A nanobody against a Nitrosopumilales DNA primase

An arginine, long and positively charged, stood on a helix of the target, DNA primase from Nitrosopumilales, near loops bearing both hydrophobic and acidic side chains. The binder was a 118-residue nanobody. Every structure and binding outcome here was computed, not measured.

Target sequence: MEELTPQRVADILKDATKDIKQQTTEPKKVSEVDKQLADATSKVYNDLNETLEAVGLDSNNEQLFKVPISELVDKLSTQTGIKYLILDGIITQRLLDGANQSGIEYIVGHRIANVSNSDGVILKTFTELGIT

Starting nanobody: QVQLVESGGGLVQAGGSLRLSCAASGSTSSILSTGWYRQAPGKERELVAAISSIGPSTYYADSVKGRFTISRDNAKNTVYLQMNSLKPEDTAVYYCAASTEYGLFDYWGQGTQVTVSS

Structure prediction before any mutation:
């Protein structure tokens, strides 16, 4: 049992709620993070997918911006209050460096490539969250 | 390491069509996306359309949705912008740009003029 495959996040959530006593003391923070990310991501995914855009959400899951990915690093330099960054694209080290400086906690994309340092930021793919 | 050459610009009457081409050479396998910017005199550059090199995703500015179509031919390393129902407001220099890292376009062509007469 290695990865969360939350296609399945709905399936995992069903199993998790039926497994309540087993979940109370274990370090399941990764699973809880995946549920939190899947909830935030699901709100925007259908409008975001296949658009080459990125969406920033605040701590209340409200949309702060939606911009083309190619203009995202510039947007991050001026936007505050971003908790989640969700993009129709690849998470790269350049994007992650900009996100670190902006205080972003979570990034979700299609793939993660060439990232050597993600310190302080949780990276996930749509597939890992079971979103299609 | 990537070179971009635009072609297909010109003068066209309002309501007409043009197809721009952007041929890429060099380290083209590193390209993640290709886009078209335009810049009219005295205005900032505007991203008009972009296409992923690695999936089906496309972006269009609101001002061109339904009129412009971006496409790619991977065998030719060429990206096209089909511009239909052209308006005088579409008059600008059009630049092809390629991104090898998300967050910015790293490589730029020299531009091709599109002029739409009324």
């Amino acid at each position: 049992m290695e990865e969360l495959t939350p296609q399945r996040v709905a399936d995992i959530l069903k199993d998790a709620t039926k497994d309540i006593k087993q979940q109370t003391t274990e370090p399941k923070k990764v699973s809880e993070v995946d549920k939190q990310l899947a909830d935030a991501t699901s709100k925007v995914y259908n409008d975001l997918n296949e658009t080459l855009e990125a969406v920033g959400l605040d701590s209340n899951n409200e949309q702060l911006f939606k911009v083309p990915i190619s203009e995202l690093v510039d947007k991050l330099s001026t936007q505050t209050g971003i908790k989640y960054l969700i993009l129709d694209g690849i998470i790269t080290q350049r994007l992650l460096d900009g996100a670190n400086q902006s205080g972003i906690e979570y990034i979700v994309g299609h793939r993660i490539a060439n990232v050597s340092n993600s310190d302080g930021v949780i990276l996930k793919t749509f597939t890992e969250l079971g979103i299609t | 390491q990537v070179q971009l050459v635009e072609s297909g610009g010109g003068l066209v009457q309002a309501g007409g069509s043009l197809r721009l081409s952007c041929a890429a050479s060099g380290s083209t396998s590193s390209i993640l996306s290709t886009g078209w910017y335009r810049q009219a005199p005295g205005k900032e550059r505007e991203l008009v359309a972009a296409i992923s090199s690695i999936g089906p995703s496309t972006y269009y500015a609101d001002s061109v949705k339904g009129r412009f179509t971006i496409s790619r031919d991977n065998a030719k390393n060429t990206v096209y912008l089909q511009m239909n129902s052209l308006k005088p407001e579409d008059t600008a220099v059009y630049y092809c740009a390629a991104s090898t890292e998300y967050g910015l376009f790293d490589y730029w062509g020299q531009g091709t003029q599109v002029t739409v007469s009324s």

Numbering runs sequentially along each chain, not by an antibody scheme. Initially the nanobody's CDR3 loop met the arginine, R94, along with target I69, S70, G89 and I90, while CDR2 lay mainly along target E50 to E53. Each candidate carried replacements in the best design so far, called the reference.

1. The first candidate carried S57L and T58V in CDR2. S57 had touched target E50 and L52 and hydrogen-bonded to target D88, while T58 bonded backbone to backbone with E50. The pair on the target: probable severe impairment. No reliable pose emerged. Leucine cannot replace serine's hydroxyl bond to a carboxylate, which may have mattered, although valine's share was unknown.

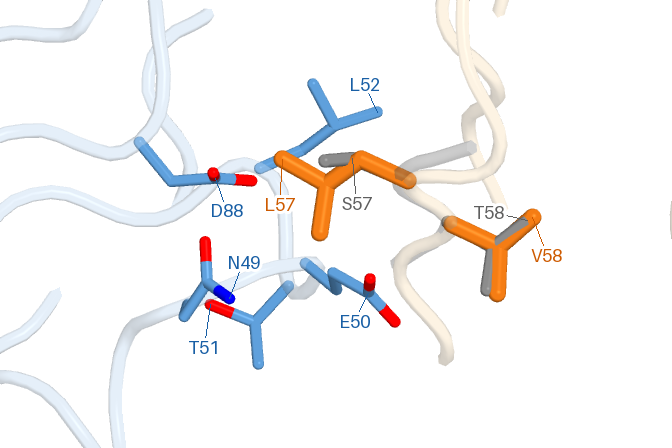
S57L and T58V overlaid near target E50, L52 and D88, with old side chains gray, new ones orange and target residues blue. The close-ups each come from a single predicted structure, whose polar contacts are dashed; some don't hold up in repeat predictions, and the text doesn't count them.

2. S52F in CDR2 accompanied Y102S and F105W in CDR3. S52 had grazed target L52, Y102 had rested on target I69, G89 and I90, and F105 on target S70. This form was predicted to perform far worse than the reference. Its placement was uncertain. Serine at 102 offered little hydrophobic surface, and either enlarged side chain could have caused crowding.

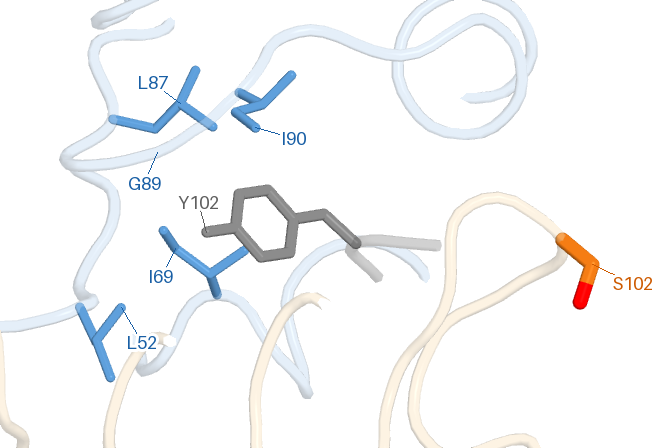
Y102S overlaid near target I69, G89 and I90.

3. Y102F and G103R altered neighbors in CDR3, the tyrosine lying against target I69, G89 and I90 and the glycine brushing target I69 through V73. In the model, the pair seemed strongly unfavorable to binding. No dependable complex formed. Phenylalanine removed only a hydroxyl, so the likelier difficulty was arginine's bulk where there had been no side chain.

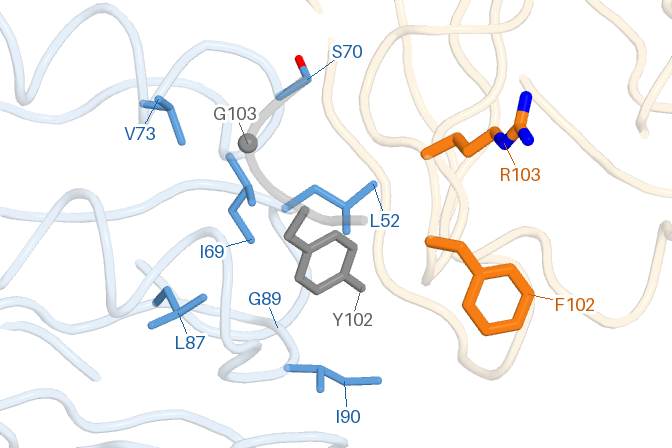
Y102F and G103R overlaid near target I69, V73 and I90.

4. Y59N and F105N replaced a CDR2 ring lying on target E53 and P68 and a CDR3 ring lying on target S70. The asparagines on the target: probable impairment. The binder's position was unresolved. Small amides presumably covered these surfaces poorly, particularly the proline, a common partner for aromatic rings.

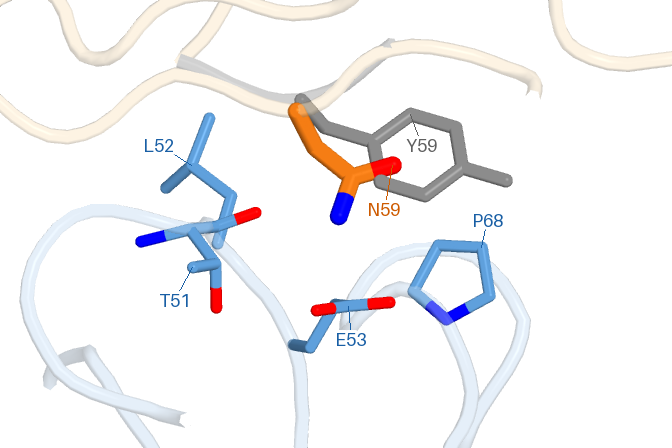
Y59N overlaid near target E53 and P68.

5. Y102V and L104F changed the CDR3 residues facing target I69, G89 and I90, and target R94, respectively. Against the target, this form was predicted to perform far better, and it became the reference. V102 met target I90 and T92, F104 lay against R94, and binder G103 gained backbone hydrogen bonds with target L72 and V73. The replacements may jointly have reseated the loop so that the main chains could pair.

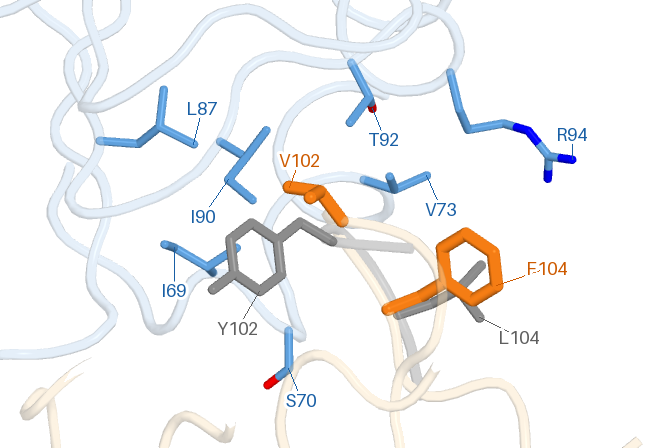
Y102V and L104F, old and new binders superimposed, near target V73, I90, T92 and R94.

6. S27Y altered a CDR1 residue without lasting target contact, and Y59S removed the ring on target E53 and P68. Placed in the reference, they seemed highly unfavorable to predicted binding. No convincing pose remained. As in candidate 4, losing Y59's broad face was a plausible cause, though never tested alone.

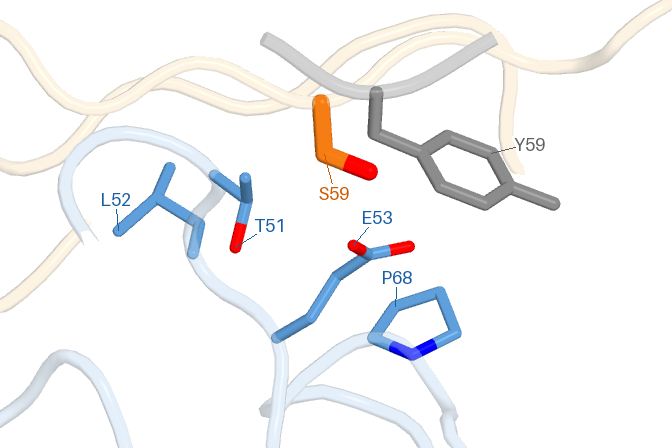
Y59S near target E53 and P68.

7. S52V and P56R fell in CDR2, where the serine now sat against target L52 and the proline against target E50. These replacements on the target: probable heavy impairment. The model could not place the binder securely. Arginine might have complemented the glutamate, but proline's rigidity or serine's compactness may have mattered more.

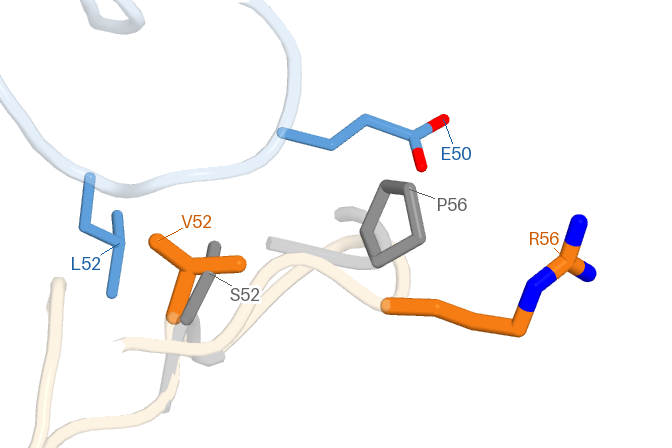
P56R and S52V overlaid near target E50 and L52.

8. L32Y changed a CDR1 residue with no persistent contact, and V102Q the valine touching target I90 and T92. This candidate was predicted to outperform the reference and took its place. Y32 reached I90, while Q102 kept valine's contacts and hydrogen-bonded to the I90 backbone. Both additions suited an isoleucine offering a hydrophobic side chain and a polar main chain, so either could have helped.

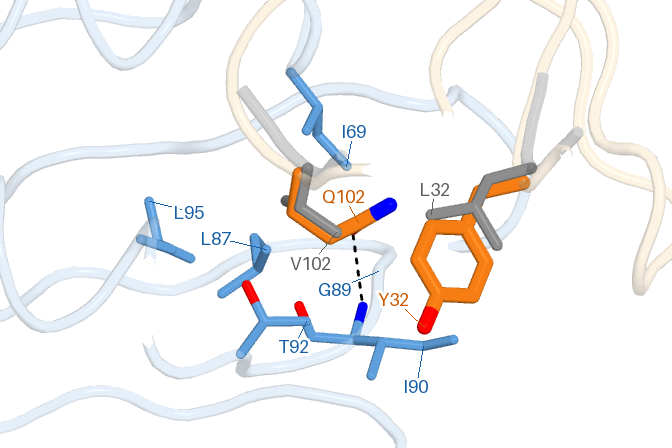
V102Q and L32Y near target I90 and T92.

9. S52R and F105L replaced the residues against target L52 and S70. Together they seemed very unfavorable to modelled binding. R52 still met L52, but L105 scarcely reached S70 and the pose shifted. Binder Y37 lost a hydrogen bond to target E71, I54 left target I90, and Q102 left target T92. Added bulk at one spot and reduced support at another may have displaced the nanobody.

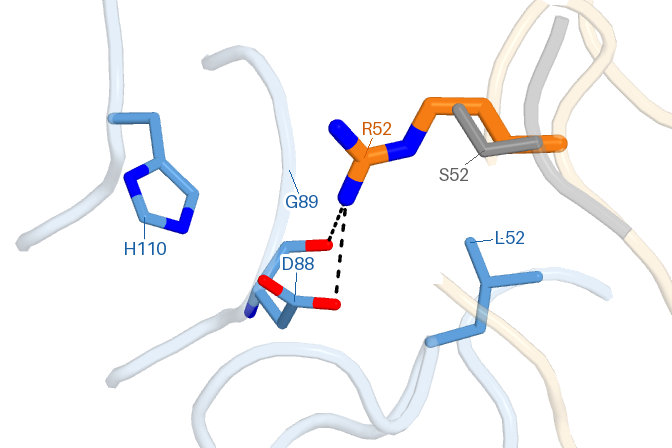
S52R near target L52, D88 and H110.

10. S52R, beside target L52, was combined with S99L and D106E, at CDR3 positions lacking regular target contact. The trio on the target: probable severe impairment. No trustworthy pose was found. Crowding by arginine was possible, but the other replacements were equally open to suspicion.

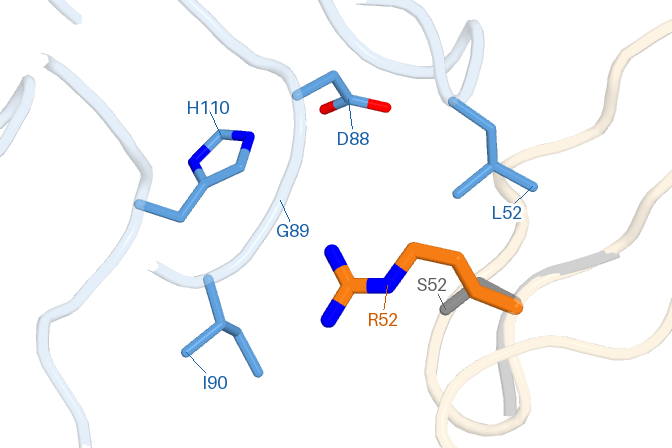
S52R overlaid near target L52, D88 and I90.

11. S99L and D106E, whose original residues stood clear of the target, were next tried without S52R. This form was expected to perform far worse than the reference. It had no settled pose, so the arginine was not needed for the loss. Contacts did not explain the result; these positions may have helped shape CDR3.

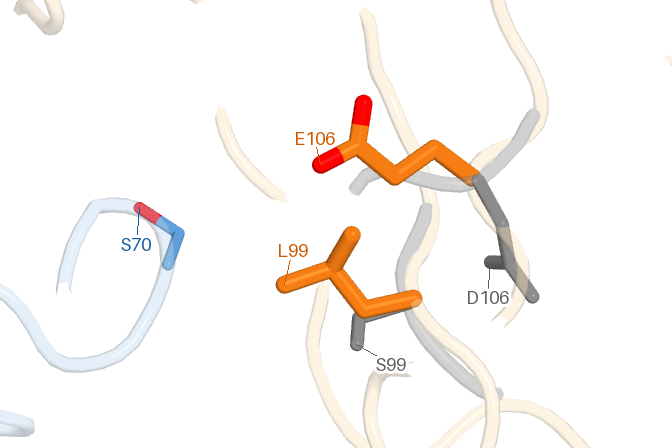
S99L and D106E overlaid near target S70.

12. S52R and S99L paired the position touching target L52 with one off the contact surface. In the reference, they seemed sharply unfavorable to predicted binding. Placement was again unreliable. S99L was common to candidates 10 through 12, which made it a suspect without isolating it.

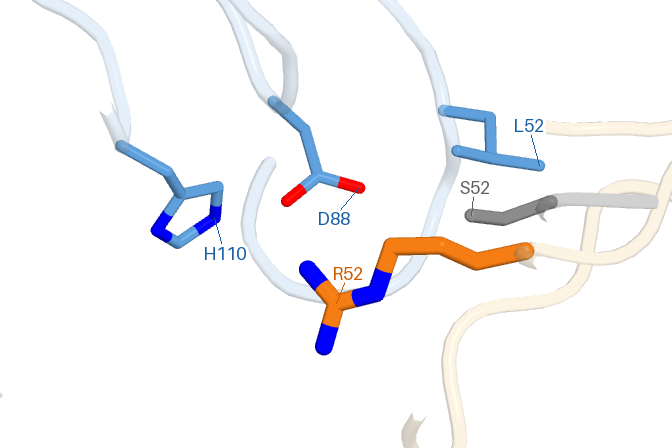
S52R near target L52, D88 and H110.

13. S52D put a charge beside target L52, and Q102Y replaced the glutamine that touched target I90 and T92 and bonded to the I90 backbone. The pair on the target: probable major impairment. D52 retained its contact and Y102 lay on target I69, G89 and I90, but the hydrogen bond vanished and binder I54 left I90. That lost bond, or aspartate's charge near target D88, could have been responsible.

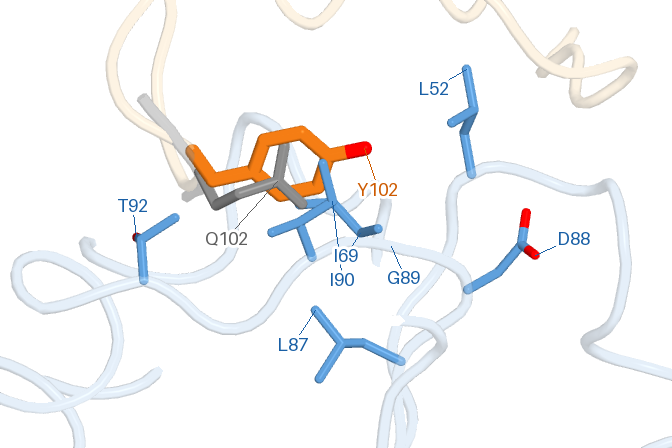
Q102Y near target I69, G89 and I90.

14. Y32W, S53Y and F104R spanned all three CDRs. Y32 had touched target I90, S53 had no steady partner, and F104 had lain on target R94 while bonding backbone to backbone with target S70. This form was computed to perform better and became the reference. W32 covered target I90 and T92, while Y53 stayed uninvolved. R104 lay along R94 despite their like charges, hydrogen-bonding to it through its own backbone. Binder E101 gained bonds to T92 and R94, although the Y37 bond to target E71 and Q102's contact with T92 disappeared. The wider ring and new polar network probably outweighed those losses and the repulsion.

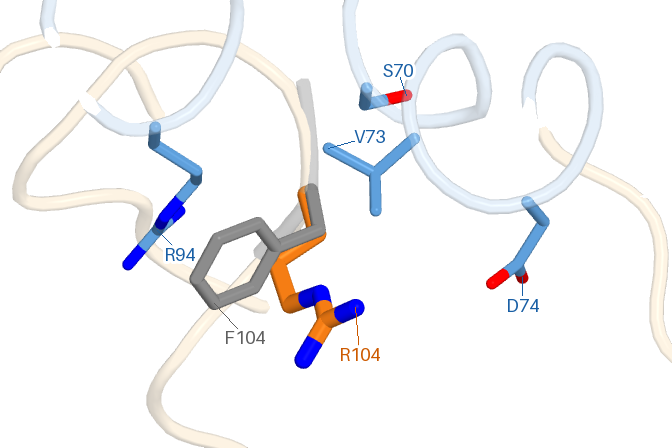
F104R near target S70, D74 and R94.

15. P56I and S57I replaced the CDR2 residues on target E50, with S57 also touching target L52 and bonding to target D88. They seemed strongly unfavorable to computed binding. No credible pose resulted. As in candidates 1 and 7, removing the hydroxyl or the proline's constraint may have unsettled this loop.

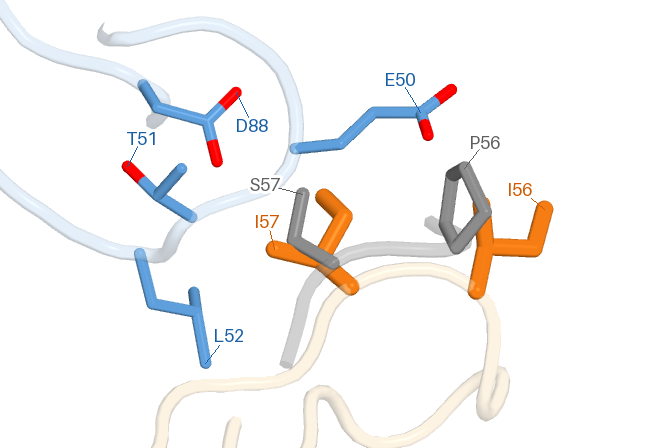
S57I and P56I overlaid near target E50, L52 and D88.

16. E101G, Q102Y and R104P changed CDR3, where E101 had bonded to target T92 and R94, Q102 to the target I90 backbone, and R104 to R94. The set on the target: probable severe impairment. G101 lost contact, Y102 met target I69, G89 and I90 without bonding, and P104 touched target V73. Binder G103 lost its pairing with target L72 and V73. Proline, rigid and lacking a backbone NH, may have compounded the removal of the polar side chains.

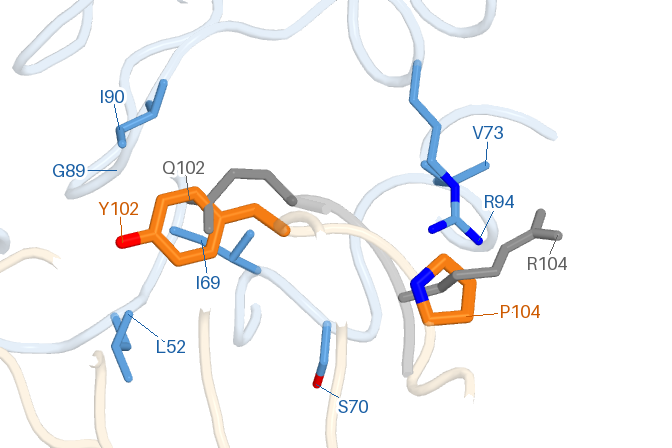
Q102Y and R104P near target I69, V73, I90 and R94.

17. S52I and S57V replaced the serines on target L52, the latter also touching target E50 and bonding to target D88. G103P replaced the glycine paired with target L72 and V73. This form was predicted to fare far worse than the reference. Its pose was indeterminate. Proline could not donate a backbone hydrogen bond and valine could not bond to D88, so several causes were plausible.

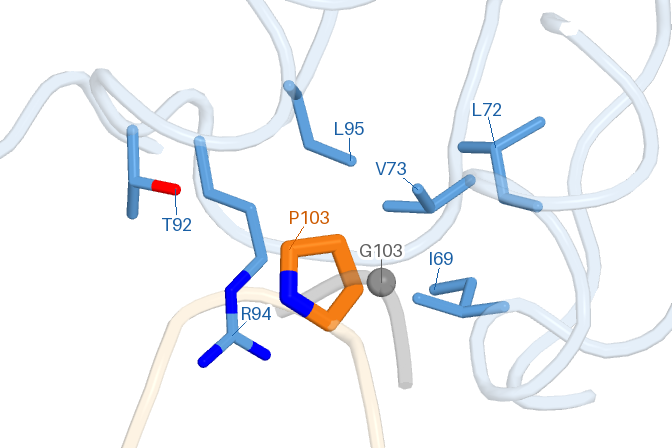
G103P overlaid near target L72 and V73.

Candidate 14 was the best design overall, predicted to bind far better than the start, with a confidently modelled interface. It carried L32W, S53Y, Y102Q and L104R, and its D106 formed a salt bridge with target R94.

Final nanobody: QVQLVESGGGLVQAGGSLRLSCAASGSTSSIWSTGWYRQAPGKERELVAAISYIGPSTYYADSVKGRFTISRDNAKNTVYLQMNSLKPEDTAVYYCAASTEQGRFDYWGQGTQVTVSS

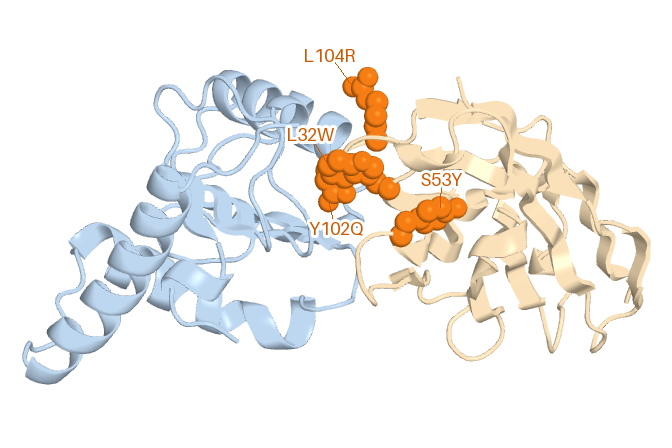
The final complex, target pale blue and binder pale orange, with side chains that differ from the start as orange spheres.

The predictions favored a CDR3 that engaged the target's main chain: glycine at 103 against L72 and V73, and glutamine at 102 bonding to I90. Target I90 also suited hydrophobic cover from binder I54 and a large aromatic at 32. Around target T92 and R94, the preferred arrangement had acidic E101 and D106, with a long side chain at 104, where even arginine was accommodated.

Elsewhere the models favored keeping small S52 beside target L52, P56 on target E50, the S57 hydroxyl at target D88, and aromatic rings at 59 and 105 over target P68 and S70. They disfavored combinations with larger side chains at 52, 99 or 103, hydrophobic residues at 57, proline at 103 or 104, or a return to tyrosine at 102. Because replacements always came in groups, each of these preferences remained an inference.